Designing a minibinder against a Pseudomonas DUF3077 protein

The target is a DUF3077 domain-containing protein from an unclassified Pseudomonas, possibly a single domain of it.

Target sequence: MFCVADDVGTEEALTNASEILSSALQTAYQCAEDPDSRQSPVIMALAQLIENAQALVDSVLERAFPTAG

Starting binder sequence: SMEEMIRALKALLSQIVPFVKSMLKDASGFSAKQLKYIAKMLEEILKLRKLINKEDGGDDDDDDDVVEEIRALVRRVKKLAREQEAKDRASQQN

Every structure here is computed, and every reported effect rests on a model's assessment of the interface rather than a measurement.

What does Leu13Thr/Tyr37Asp/Ile38Val do to the starting binder, our first baseline? Its Tyr37 rests on the target's Thr27, Gln30 and Cys31, while Leu13 and Ile38 only graze the target.

Result: Predicted binding is essentially unchanged, so the baseline stays. Asp37 keeps the target's Thr27 and Cys31, and Thr13 makes no steady contact. The tyrosine ring seems dispensable.

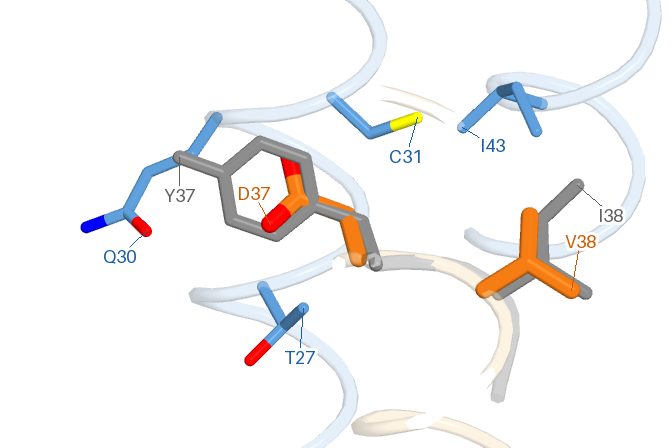
Tyr37Asp and Ile38Val near target Thr27, Gln30, Cys31 and Ile43, with old side chains gray, new ones orange and target residues blue. These views use one predicted model apiece and draw its polar contacts as dashes; some don't hold up in repeat predictions, and the text doesn't count them.

How about Gln15Val/Ile16Val/Tyr37His? Besides Tyr37, this changes two residues of the binder's first helix: Gln15, which brushes target Leu49, and Ile16, which lies against Leu46 and Leu49.

Result: Again, predicted binding is about the same. All three replacements keep their predecessors' partners, which probably explains the tolerance.

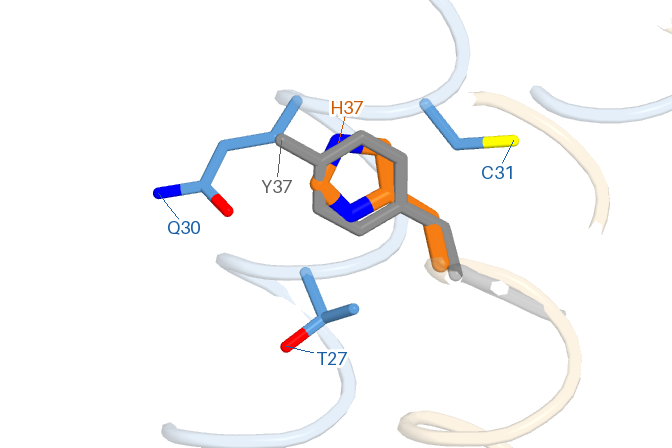
Tyr37His beside target Thr27, Gln30 and Cys31.

What happens with Phe19Val/Leu48Phe? The binder's Phe19 covers target Val42, Ala45, Leu46 and Leu49, and Leu48, in its second helix, meets Ala17 and Leu21.

Result: This variant is predicted to bind more weakly. Phe48 adds target Val57, but Val19 retains only Leu46. Valine may be too short to cover that hydrophobic patch, though the bulkier Phe48 could also be responsible.

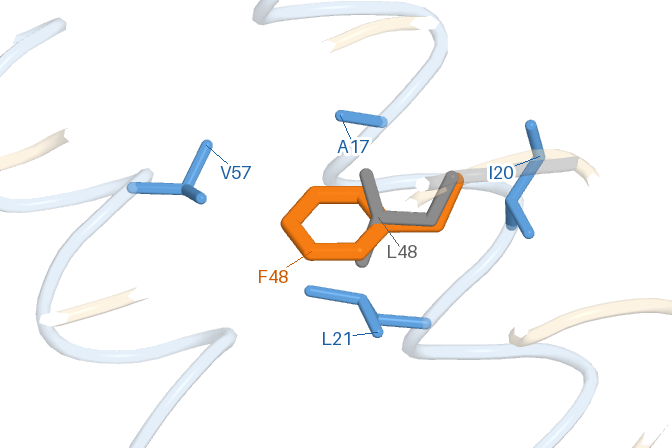
Leu48Phe among target Ala17, Ile20, Leu21 and Val57.

What follows from Met5Asn/Leu12Ser? In the first helix, Met5 touches target Val60, and Leu12 spans Asn52, Ala53 and Leu56.

Result: Predicted binding is effectively unchanged. Ser12 holds only target Ala53, but Asn5 stays on Val60 and the binder's Ala8 picks up Leu56, perhaps compensating.

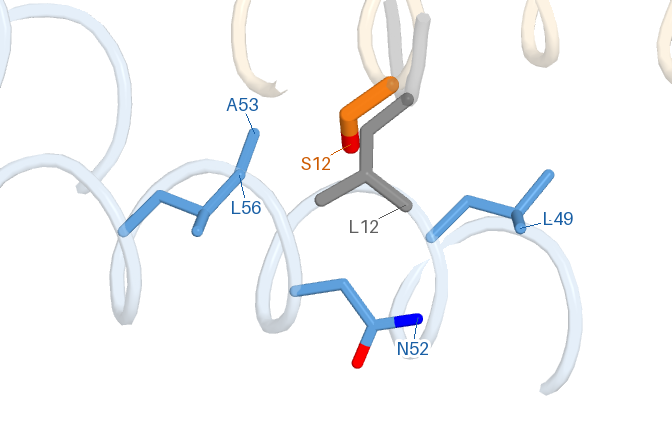
Leu12Ser facing target Leu49, Asn52, Ala53 and Leu56.

And Leu12Ile/Tyr37Leu? This puts an aliphatic side chain at two sites we have met, one over target Asn52, Ala53 and Leu56, the other over Thr27, Gln30 and Cys31.

Result: The modelled interface improves, and this variant becomes the baseline. Ile12 trades target Leu56 for Leu49, leaving Leu56 to the binder's Ala8. Leu37 keeps all three partners, and neighboring Ile38 settles onto target Cys31. Compact hydrophobic groups may fit these helical surfaces more snugly, but neither mutation can take the credit alone.

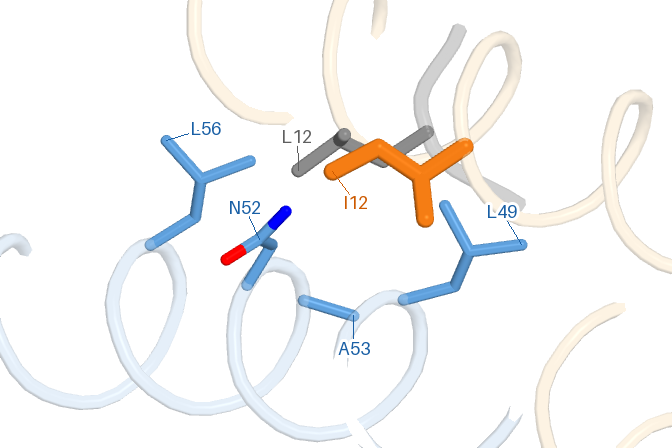
Leu12Ile with target Leu49, Asn52, Ala53 and Leu56.

What should we expect from Phe19His/Gly29Ala/Val74Ile? Phe19 sits on the target patch from Val42 to Leu49, Gly29 in the binder's loop skims target Gln39, and Val74 in the third helix has no steady contact.

Result: Predicted binding is about unchanged, and the baseline is kept. His19 lies on target Ala45 and Leu46 and hydrogen-bonds to the backbone of Val42, while Ala29 meets Gln39. Compared with the earlier valine, histidine suggests that a ring is useful at position 19, even a polar one.

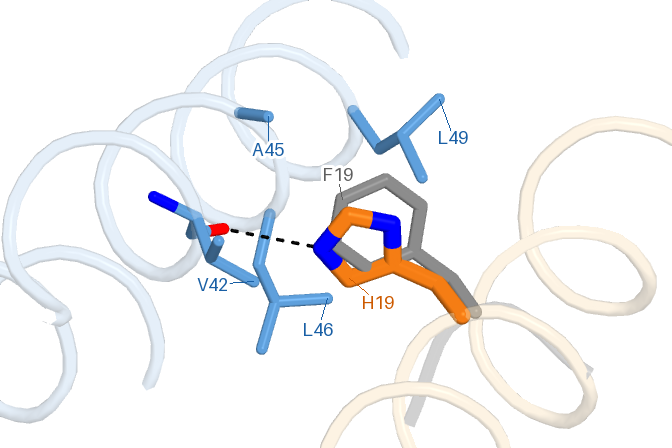
Phe19His over target Val42, Ala45, Leu46 and Leu49.

How does Met2Val/Ile12Tyr/Gly29Gln fare? The binder's Met2 contacts target Phe2, Leu14 and Val60, Ile12 contacts Leu49, Asn52 and Ala53, and Gly29 is just within reach of Gln39.

Result: The combination is predicted to impair binding. Gln29 gains a hydrogen bond to target Gln39, but Val2 makes only glancing contacts and Tyr12 loses Leu49. The lost hydrophobic packing plausibly outweighs the new bond.

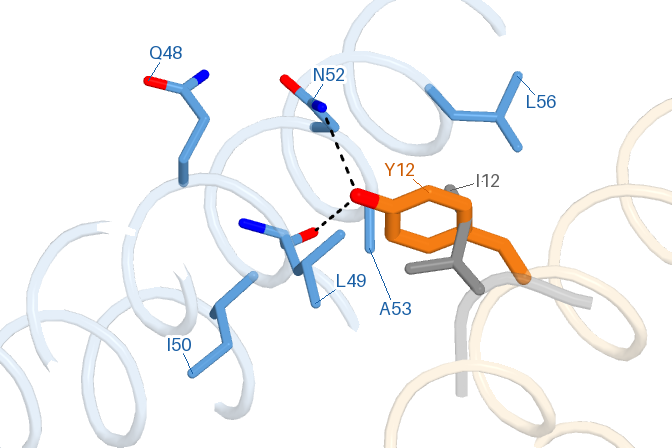
Ile12Tyr near target Leu49, Asn52, Ala53 and Leu56.

What about Met5Asp/Ala8Gln, which makes two positions in the first helix polar? In the baseline, both touch target Leu56, and Met5 also touches Val60.

Result: Predicted binding is improved, and both mutations are carried forward. The new residues keep those contacts, and Asp5 adds a salt bridge to target Arg63. Charge pairing is a likely reason, since uncharged asparagine here came with no gain, although Gln8 may contribute.

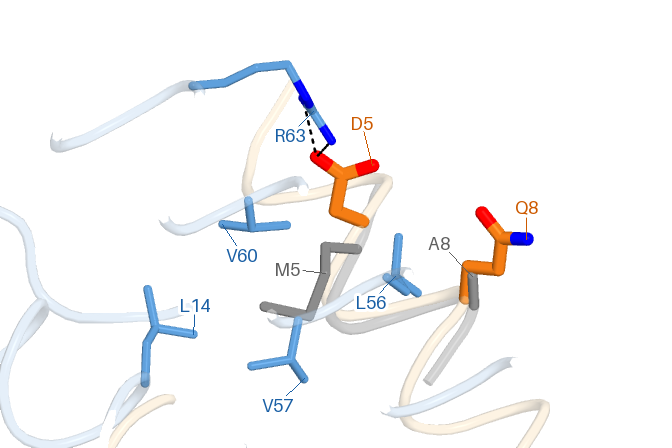
Met5Asp and Ala8Gln with target Leu56, Val57, Val60 and Arg63.

Where does Glu44Gln/Leu51Phe take us? Along the binder's second helix, Glu44 touches target Ala24, and Leu51 lies on Asn16 and Ala17.

Result: The modelled interface deteriorates. Gln44 stays on target Ala24, whereas Phe51 gives up both partners for Ala13. The rigid ring may be unable to settle where leucine does.

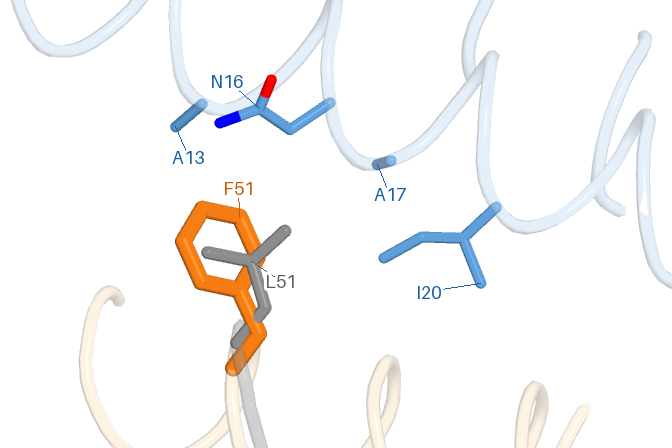
Leu51Phe beside target Ala13, Asn16, Ala17 and Ile20.

What is the effect of Gly29His/Gln34Leu/Ile45Trp? The binder's Gln34 rests on target Cys31 and hydrogen-bonds to Ser37. Gly29 only skims target Gln39, and Ile45 only skims Leu21 and Ala24.

Result: Predicted binding is sharply reduced. Leu34 touches target Cys31 and Ile43 but cannot make the hydrogen bond. Trp45 reaches Leu49 and Ile50, while the binder's Met23, Ile38 and Met41 each lose a contact, suggesting that its bulk disturbs the packing nearby.

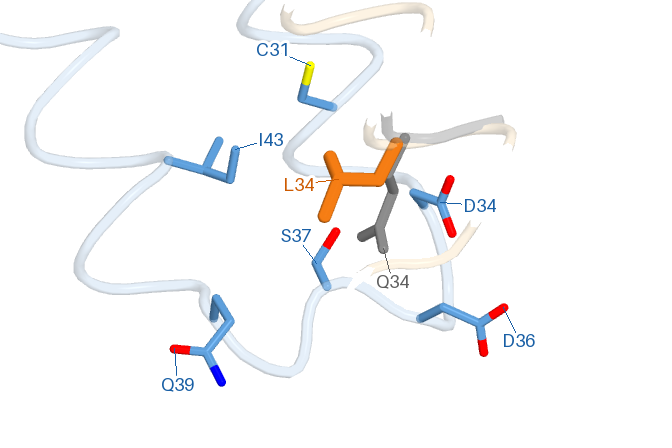
Gln34Leu near target Cys31, Ser37, Gln39 and Ile43.

What if the binder takes Gly29Leu/Gln34Ser instead? Again we replace the glycine near target Gln39 and the glutamine linking Cys31 and Ser37.

Result: This is predicted to impair binding. Leu29 lies against target Gln39, and the binder's Ser34 hydrogen-bonds to the target's Asp34, abandoning Cys31 and Ser37. Glutamine may offer the reach and polarity that leucine and serine cannot combine, but both variants also put a large residue at position 29.

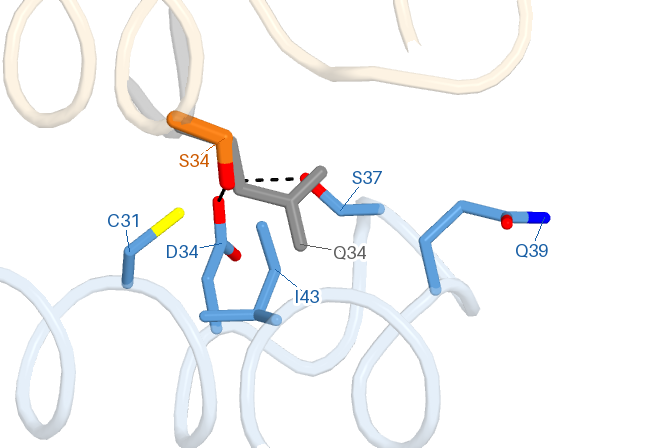
Gln34Ser with target Cys31, Asp34 and Ser37.

What do we get from Leu37Trp/Glu44Gln? The binder's Leu37 sits on target Thr27, Gln30 and Cys31, and Glu44 on Ala24.

Result: The variant is predicted to bind much more weakly. Trp37 touches target Thr27, Ala28, Cys31, Ile43 and Leu46 and hydrogen-bonds to the Thr27 backbone, and Gln44 adds Ile20. Yet the binder's Ile38, Lys40 and Met41 all lose contacts. The tryptophan may gain its partners by displacing its neighbors.

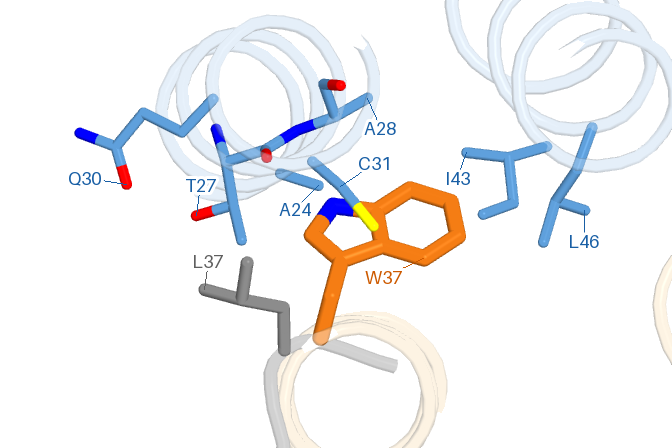
Leu37Trp among target Thr27, Ala28, Cys31, Ile43 and Leu46.

How does the interface respond to Glu44Phe/Lys47Tyr? These charged residues of the second helix touch target Ala24 and Ile20, respectively.

Result: The modelled interface deteriorates severely. Phe44 moves onto target Ala17, Ile20 and Leu21, and Tyr47 onto Ala13 and Ala17, with a hydrogen bond to the Ala13 backbone. The binder's pose shifts, and its Ile38 and Lys40 lose target Cys31 and Thr27. Two rings a turn apart may pull the helix out of register.

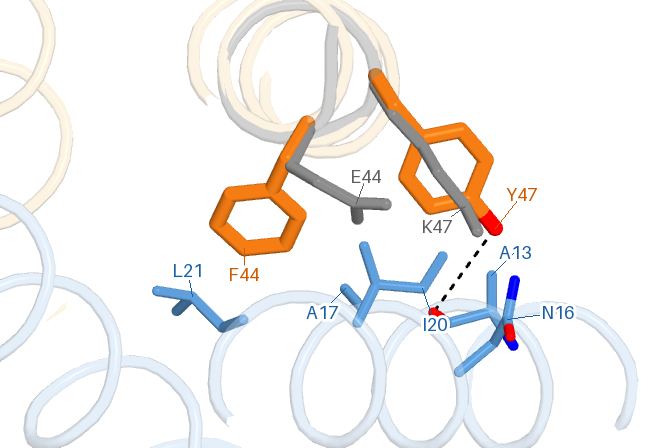
Glu44Phe and Lys47Tyr near target Ala13, Ala17, Ile20 and Leu21, with the old binder laid onto the new pose.

What comes of Glu3Ile/Phe30Leu/Asp56Ser? The binder's Glu3 has no steady partner, Phe30 in the loop lies on target Gln39 and Ile43, and Asp56 touches target Met1.

Result: Predicted binding is reduced. Ile3 picks up target Met1 and Ser56 grazes Phe2, but Leu30 loses Ile43, and the binder's Phe19, Val20 and Met23 all come off target Leu46. Phe30 may help seat this end of the binder.

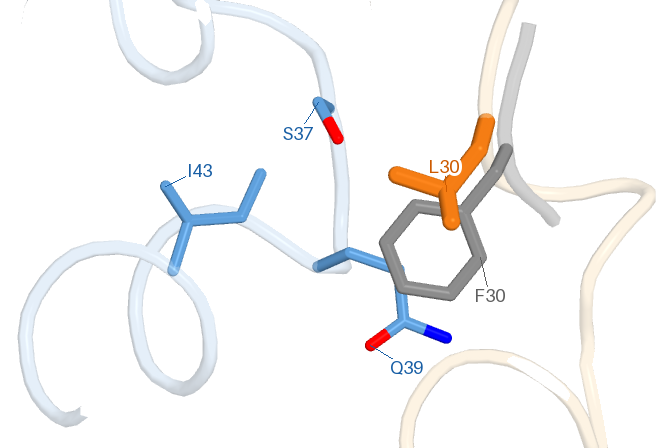
Phe30Leu beside target Ser37, Gln39 and Ile43.

And Asp26Tyr/Leu37Phe? Asp26, in the binder's loop, brushes target Gln39, while Leu37 covers Thr27, Gln30 and Cys31.

Result: Predicted binding is greatly reduced. Both new residues keep the same partners, and elsewhere the binder's Lys47 loses target Ile20 while Leu51 gains Ala13. The contacts do not explain so large a drop.

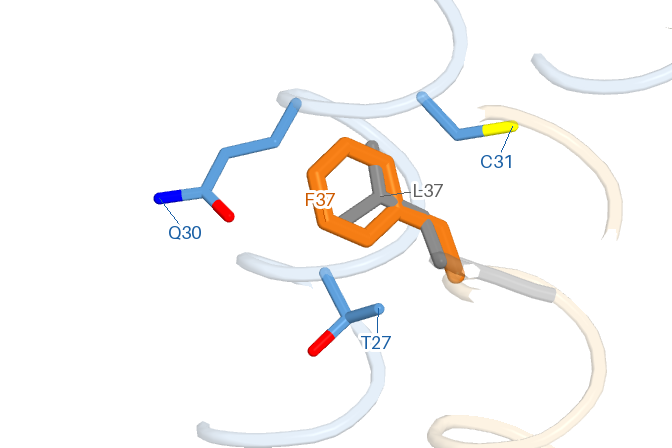
Leu37Phe against target Thr27, Gln30 and Cys31.

What happens with Gln15Asn/Leu51Phe? The binder's Gln15 is at the fringe of target Leu49, and Leu51 rests on Asn16 and Ala17.

Result: The binder is predicted to bind more weakly. Asn15 has no steady contact, and Phe51 again leaves target Asn16 and Ala17 for Ala13. The same shift and outcome with a different companion mutation points to the phenylalanine.

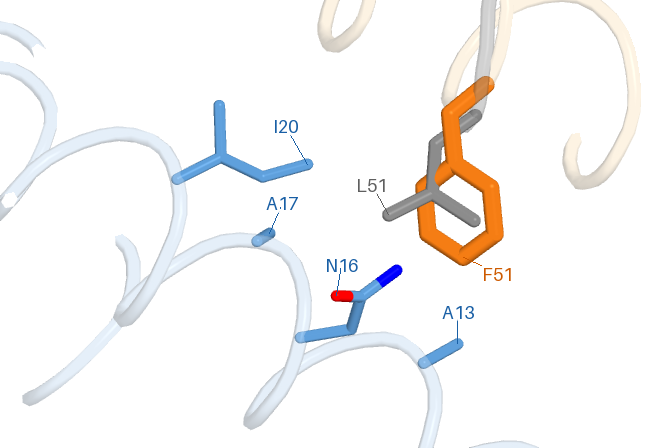
Leu51Phe with target Ala13, Asn16, Ala17 and Ile20.

How about Met41Ile/Glu44Tyr/Ile70Leu? The binder's Met41 reaches target Ala24, Thr27, Leu46 and Ile50, Glu44 touches Ala24, and Ile70 in the third helix makes no steady contact.

Result: Predicted binding is improved, and this variant becomes the baseline. Ile41 sits on target Thr27, Ala28 and Leu46, Tyr44 spreads across Ile20, Ser23 and Ala24, and Leu70 stays off the target. Unlike the earlier Phe44, this ring keeps Ala24, perhaps because Lys47 is retained or Ile41 leaves it room. The three contributions cannot be separated.

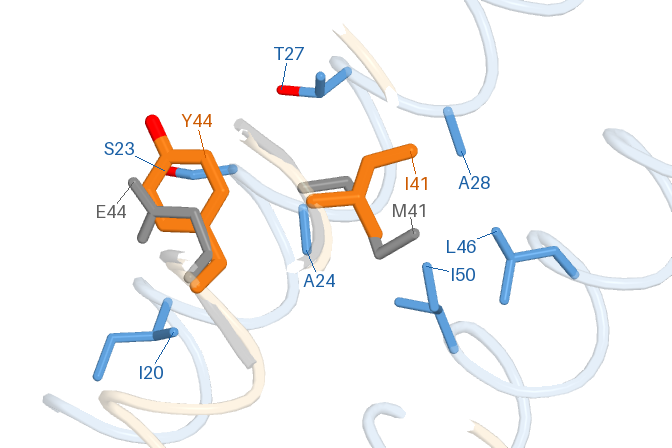
Met41Ile and Glu44Tyr with target Ile20, Ser23, Ala24, Thr27, Ala28 and Leu46.

That variant is the best overall. It carries Met5Asp/Ala8Gln/Leu12Ile/Tyr37Leu/Met41Ile/Glu44Tyr/Ile70Leu, has a confidently modelled interface, and is predicted to bind much more tightly than the starting design.

Final binder sequence: SMEEDIRQLKAILSQIVPFVKSMLKDASGFSAKQLKLIAKILEYILKLRKLINKEDGGDDDDDDDVVEELRALVRRVKKLAREQEAKDRASQQN

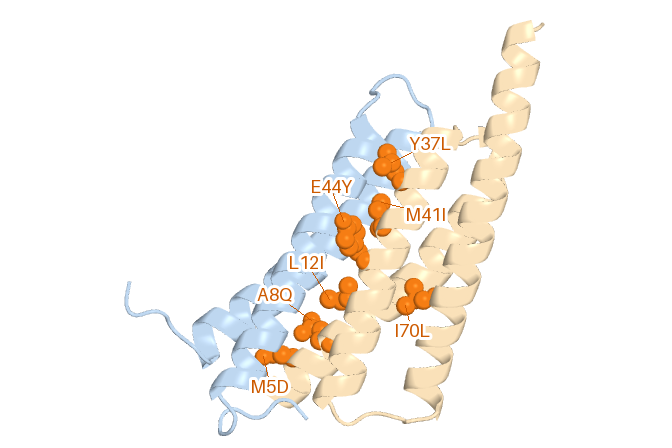
The final complex, with the target pale blue, the binder pale orange and side chains that differ from the start as orange spheres.

So what does this target want? The predictions favor two largely hydrophobic helical faces with a few well-placed polar contacts. On the binder's first helix, aliphatic residues at 9, 12 and 16 and a ring at 19 follow the target from Val57 to Val42. Met2 covers target Val60, and an acidic residue at 5, accompanied by Gln8, pairs with Arg63. In the loop, Phe30 holds target Gln39 and Ile43.

On the second helix, the predictions favor Gln34 for its hydrogen bond to target Ser37, and medium-sized aliphatic residues at 37, 41, 48 and 51 along the target from Cys31 to Ala13. Tyrosine suits position 44 in the company of Ile41 and Lys47.

They disfavor phenylalanine at 51 and, less certainly because the mutations came in groups, large rings at 12, 37, 45 and 48, paired rings at 44 and 47, large residues at 29, and trimming the binder's Met2, Phe19, Phe30 or Gln34. Above all, they favor side chains that add contacts without dislodging their neighbors.